The binder covered a stretch of β-sheet and the neighbouring helices on endoribonuclease YbeY from the Patescibacteria group, a surface of aromatic and aliphatic side chains bordered by charged ones. The binder was a nanobody, numbered here sequentially and not by an antibody scheme. Every structure and binding outcome was computed, and none was measured.

Target sequence: MNSLWEKLKNRVLGRKYDLSLFFLPEKEMRRLNSTYRKKDYPANVLSFPLSKTAGEILINSFYKRKVKASTYLFIHSLLHLKGLGHGKRMSETETRMLRAIYPERYEAIMKEFFVSE

Starting nanobody: EVQLVESGGGVVQPGGSLRLSCAASGFVRRISSRYWYRQAAGIERELIASIDVLGPINYVDSVKGRFTISRDNSENTMYLQMNSLRAEDTGLYYCTAYIRTGRSRLRIVEAYWGQGTLVTVSS

Structure prediction before any mutation:
């Protein structure tokens, strides 16, 4: 368990939010993306709220060892679980959070994911 | 330690039925999602049915209308009812689940797999 990720989760969702994190193979991420979002490609990340105080984040296992990329995906998912949709507010918030962690790399990291999830 | 144990496999004629069970034992805090996979000889393991994170049930097209996944929340058991069985349904059937066992408010959740139960559909 990464202490940075726990701090990020607590900042966005609160300390009492019960969050489960999964790394799933590409085939499963594709199946889930097709089933729930009707998109015919593997998702990089999916978020599922279970209640107001519990949720699950599923990350494509391709990113499991890519710490900077998976940290961006984790931040993105936390904001979705908080209730933000895609748009300017989401983009500005994730940029601010990622820049605070990776001040020199955040633009390069985010360029990898500028296409919608 | 958490274990998944399948039962209910066997030999059945085409058109017949079987009910598979999968019981979770040990210290289980929460089962996040539940799956049945099957593997025929020489073919990679195939997901056939799921009860996903939010509760929706999904099936691969080849089993829709014939198979039904269900669960018994009070006993941490899930089932696969298989009707109208065909020869191509022959294979080793695995249950798997993502199970949360710890109390931490952020946890990486792992898949647990059963040993498999053999289903043979033959005349």
């Amino acid at each position: 368990m990464n202490s940075l990720w726990e701090k990020l989760k607590n900042r966005v969702l609160g300390r009492k939010y019960d969050l489960s994190l999964f790394f799933l193979p590409e085939k499963e991420m594709r199946r889930l993306n097709s089933t729930y979002r009707k998109k015919d490609y593997p998702a990089n990340v999916l978020s599922f709220p279970l209640s107001k105080t519990a949720g699950e984040i599923l990350i494509n296992s391709f990113y499991k060892r890519k710490v900077k990329a998976s940290t961006y995906l984790f931040i993105h998912s936390l904001l979705h679980l908080k209730g933000l949709g895609h748009g300017k507010r989401m983009s500005e918030t994730e940029t601010r959070m990622l820049r605070a962690i990776y001040p020199e790399r955040y633009e390069a990291i985010m360029k990898e994911f500028f296409v919608s999830e | 330690e958490v274990q998944l144990v399948e039962s209910g496999g066997g030999v059945v004629q085409p058109g017949g039925s079987l009910r598979l069970s999968c019981a979770a034992s040990g210290f289980v805090r929460r089962i996040s999602s539940r799956y049945w996979y099957r593997q025929a000889a020489g073919i990679e393991r195939e997901l056939i049915a799921s009860i996903d994170v939010l509760g929706p049930i999904n099936y691969v097209d080849s089993v829709k209308g014939r198979f039904t996944i269900s669960r018994d929340n009070s006993e941490n058991t899930m089932y696969l009812q298989m009707n109208s069985l065909r020869a191509e349904d022959t294979g080793l059937y695995y249950c798997t689940a993502y199970i949360r066992t710890g109390r931490s408010r952020l946890r990486i959740v792992e898949a647990y797999w059963g040993q498999g139960t053999l289903v043979t559909v033959s005349s």

At the start, CDR3 paired its backbone with the target strand at L19 and L21. CDR1 reached the target's S20, F22, E28 and E56, while CDR2 met its R31, Y36 and F48. Each round was built on the best variant so far, the working design, and compared with it.

In round 1, the mutation of L to V at position 106 compromised predicted affinity and was dropped. This CDR3 leucine had nestled among the target's M1, W5, E6, L19 and F74. With valine, the binder could not be placed reliably, perhaps because the shorter side chain fell short of that largely hydrophobic pocket.

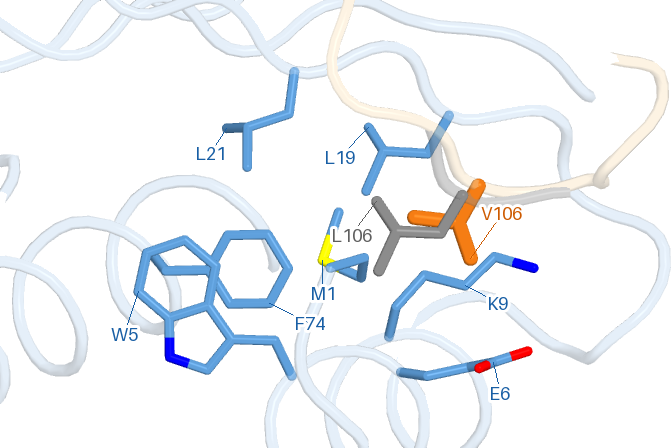
L to V at position 106 near target W5, L19 and F74, with the old side chain gray, the new one orange and target residues blue. In every panel, a dashed line is a polar contact in that particular model; a bond that most other predictions lack is treated as absent in the text.

Carrying Y to N at position 98 and R to I at position 107, the round 2 binder was about unchanged in predicted binding, and the working design stayed. Within CDR3, N98 still touched target F22 but no longer L24, and I107 kept the backbone hydrogen bonds to target L19 and L21. A new salt bridge from binder E110 to target K64 may have offset packing lost along the loop.

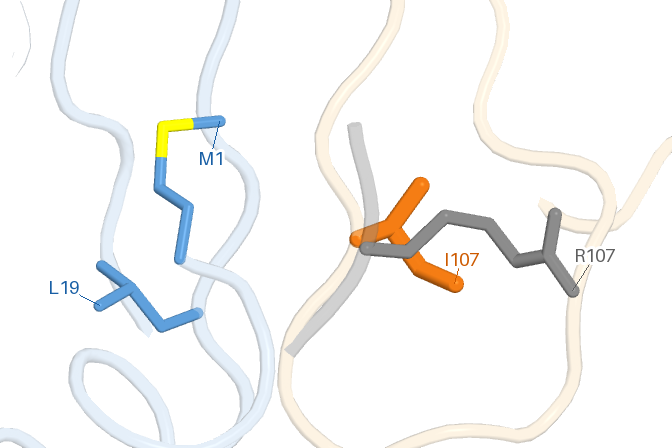
R to I at position 107, with target M1 and L19.

Round 3 evaluated S to K at position 32, which was predicted to bind more strongly and was kept. Both CDR1 side chains rested on target F22, but lysine turned a hydrogen bond to target E56 into a salt bridge, a plausible source of the gain. Elsewhere, binder V53 and L106 picked up target F22 and K9 respectively, while binder R30 lost its hydrogen bond to target S20.

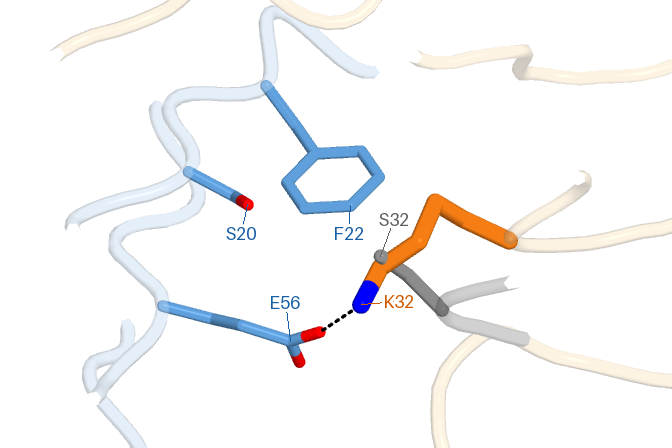
S to K at position 32, with target S20, F22 and E56.

N to T at position 58, in round 4, was worth a look because it greatly impaired modelled binding. The CDR2 asparagine had only grazed target R31, whereas threonine hydrogen-bonded to it, so the contacts did not explain the loss. Asparagine stayed.

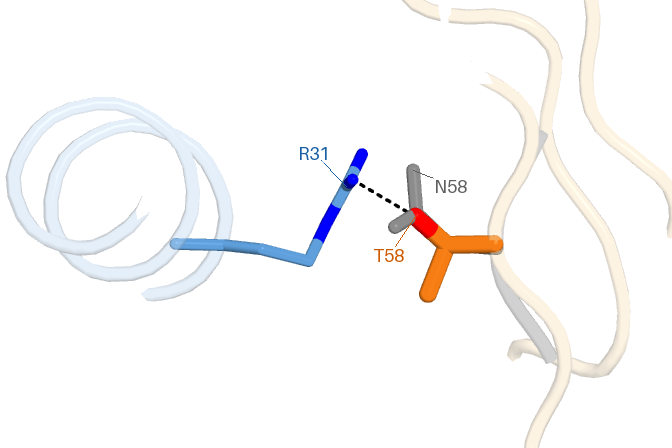
N to T at position 58, with target R31.

The round 5 mutation, L to A at position 106, severely compromised predicted affinity and was discarded. Leucine had contacted target W5, E6, K9, L19 and F74, and alanine left no dependable model of the complex. As with valine, the pocket seemed to need more hydrophobic bulk.

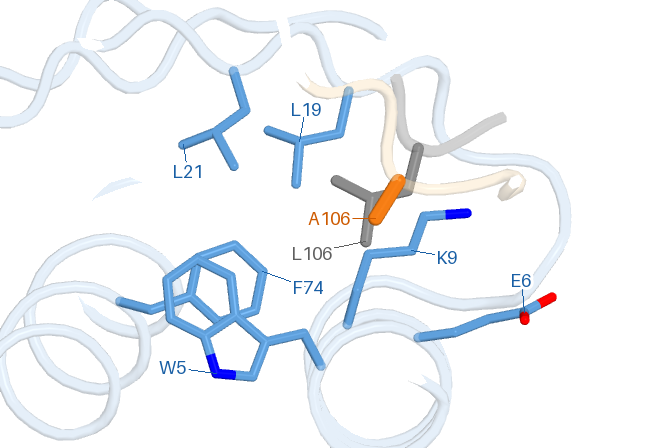
L to A at position 106, with target W5, K9, L19 and F74.

With L to V at position 54 in round 6, the binder was greatly impaired in computed binding, so leucine remained. It had lain against target Y36 and F48 from CDR2, while the valine variant had no convincing placement. Valine is shorter and branches nearer the backbone, and may have been unable to span the two rings.

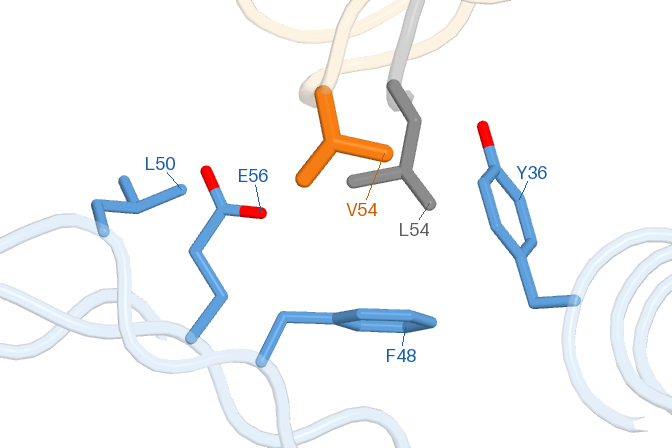
L to V at position 54, with target Y36, F48 and L50.

Round 7 tested D to N at position 52, which was expected to bind far more weakly and was set aside. The CDR2 aspartate had formed a salt bridge with target R31 and a hydrogen bond with target Y36. The variant's binding position was uncertain, and because asparagine is similar in shape, the missing charge was a likely cause.

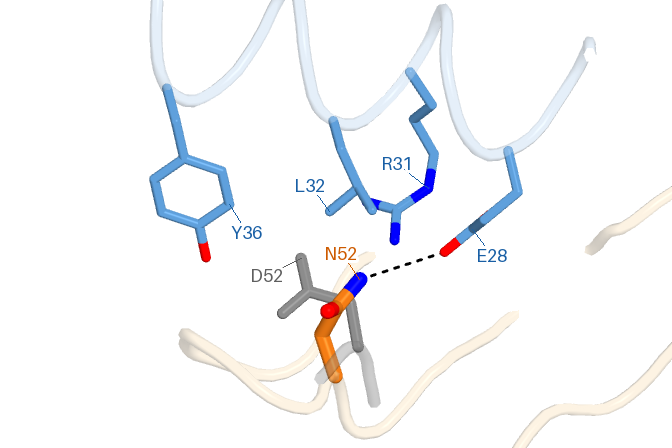
D to N at position 52, with target R31, L32 and Y36.

Round 8, pairing D to E at position 52 with L to N at position 54, was notable because it sharply reduced predicted binding. It lengthened the acid facing target R31 and put a polar amide where leucine had met target Y36 and F48. No reliable complex emerged, the two effects could not be separated, and neither mutation was kept.

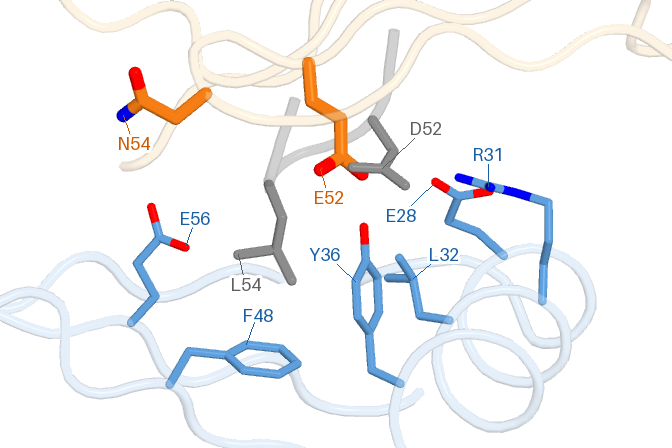
D to E at position 52 and L to N at position 54, laid onto the earlier design's pose near target R31, Y36 and F48.

In round 9, the mutations P to R at position 56 and N to D at position 58 boosted predicted affinity, and both entered the working design. In CDR2, R56 leaned on target T35 where proline had touched Y36, although it came near the like charge of target K38. D58 still only brushed target R31, against which framework L47 now packed. An acid near that arginine may have helped, but neither mutation could be credited alone.

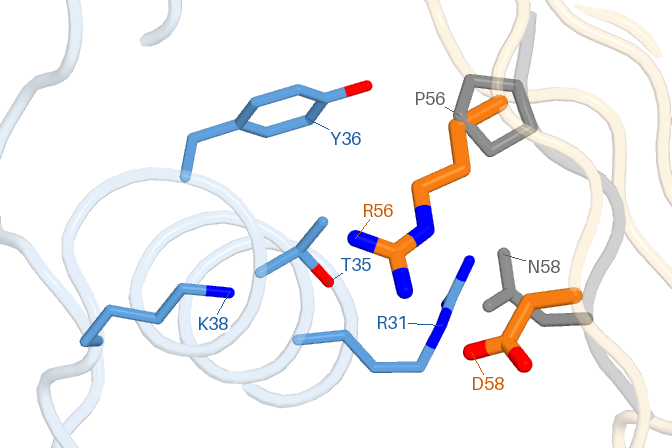
P to R at position 56 and N to D at position 58, with target R31, T35, Y36 and K38.

Carrying Y to F at position 98, the round 10 binder was impaired in modelled binding, and tyrosine was retained. Either ring lay against target F22 and L24, although binder L47 lost its contact with target R31. The local contacts did not reveal why the hydroxyl mattered.

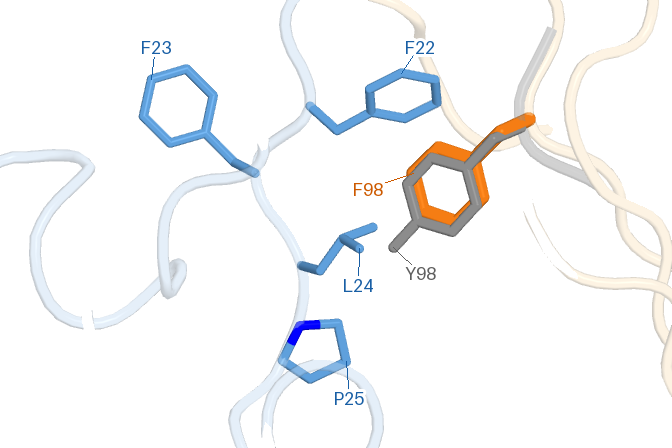
Y to F at position 98, with target F22, F23, L24 and P25.

Round 11 evaluated R to N at position 100, which was predicted to bind far more weakly and was dropped. The CDR3 arginine had made a salt bridge to target D18 and a hydrogen bond to target S20. The variant could not be positioned with confidence, probably because asparagine lacked the charge and reach to replace them.

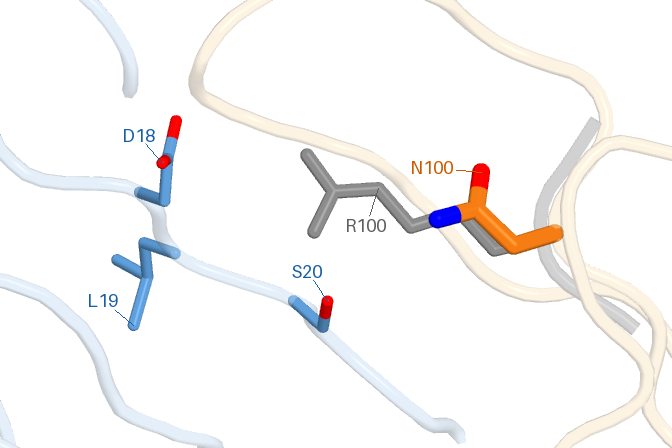
R to N at position 100, with target D18, L19 and S20.

A to E at position 111, in round 12, was worth a look because it improved predicted binding, and it was carried forward. Neither residue at this CDR3 position held a lasting contact with the target, so the interface offered no direct explanation.

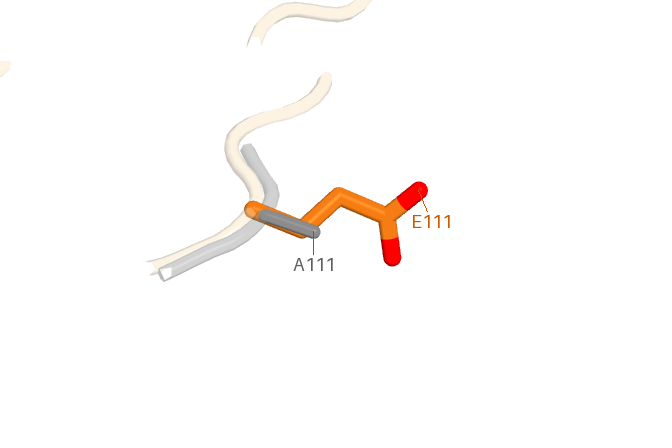
A to E at position 111, with no target residue close enough to be drawn.

The round 13 mutation, Y to K at position 35, compromised computed affinity and was not kept. The CDR1 tyrosine had both packed against and hydrogen-bonded to target E28, and lysine made a salt bridge there instead. Binder R30 also gained a salt bridge with target D18, while binder V53 lost touch with target F48. The new charge pairs apparently did not repay the lost packing.

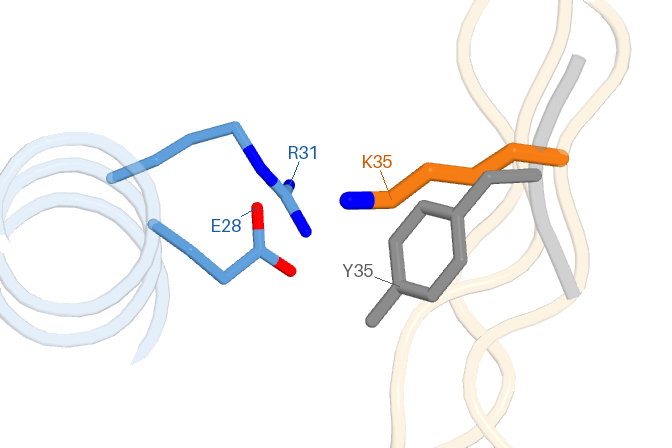
Y to K at position 35, with target E28 and R31.

With R to L at position 107 in round 14, the binder was impaired in predicted binding, so arginine stayed. The backbone hydrogen bonds to target L19 and L21 persisted, leaving the decline unexplained by contacts. Isoleucine had been tolerated alongside another mutation in round 2, possibly because β-branched residues suit a strand better than leucine does.

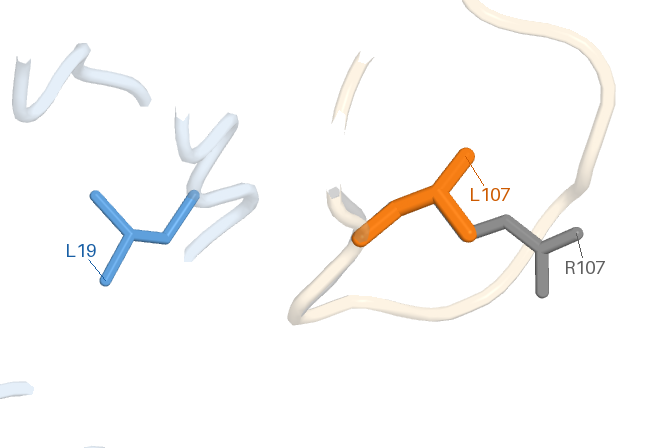
R to L at position 107, with target L19.

Round 15 tested D to F at position 52, which was expected to bind far more weakly and was discarded. In the working design, aspartate by now sat against target L32 and Y36 and hydrogen-bonded to Y36. Phenylalanine touched target R31 and L32 but lost that bond. Binder S50 also lost its hydrogen bond to target R31, and binder V53 its contact with target F48, suggesting that the ring disturbed CDR2.

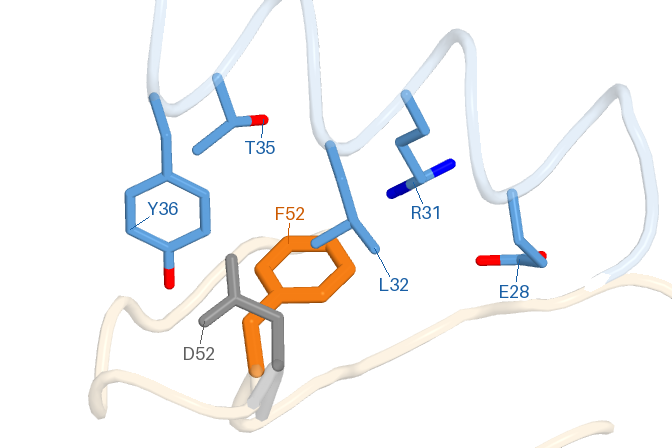
D to F at position 52, with target R31, L32 and Y36.

D to E at position 52, alone in round 16, was of interest because it greatly impaired predicted binding despite conserving the charge. Glutamate packed against target R31 and formed a salt bridge with it, but gave up target L32 and Y36, and the same contacts of binder S50 and V53 disappeared. One extra methylene seemed too much for this site, and aspartate remained.

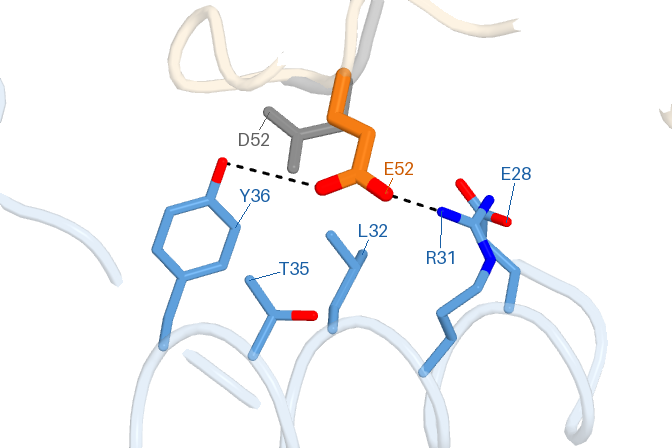
D to E at position 52, with target R31, L32 and Y36.

The best variant overall was the working design from round 12, predicted to bind far better than the start and with a confidently modelled interface. It carried S to K at position 32, P to R at position 56, N to D at position 58 and A to E at position 111.

Final nanobody: EVQLVESGGGVVQPGGSLRLSCAASGFVRRIKSRYWYRQAAGIERELIASIDVLGRIDYVDSVKGRFTISRDNSENTMYLQMNSLRAEDTGLYYCTAYIRTGRSRLRIVEEYWGQGTLVTVSS

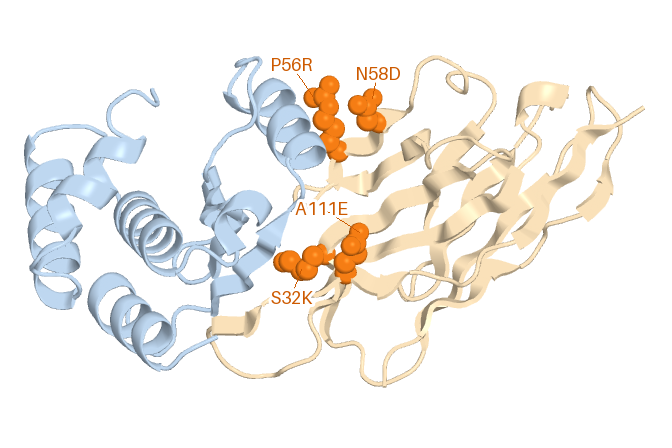
The whole final complex, with the target pale blue, the binder pale orange and side chains that differ from the start as orange spheres.

The predictions favored a binder whose CDR3 backbone, at positions 105, 107 and 109, paired with the target strand at L19 and L21. Beside that pairing, they favored leucine at 106 in the target pocket around W5 and F74, and arginine at 100 against target D18 and S20. In CDR2 they favored a short acid, aspartate, at 52 and leucine at 54 across target Y36 and F48. Lysine at 32 suited target E56, tyrosine at 35 suited target E28, and tyrosine at 98 did better than phenylalanine over target F22 and L24. Binder R56 and D58 helped as a pair, and E111 helped without a steady contact.

The predictions argued against shrinking either leucine, changing the size or charge at 52, and using asparagine at 100, threonine at 58 or leucine at 107. A new salt bridge was favored at 32, where the existing packing survived, but not at 35 or 52, where that packing was lost.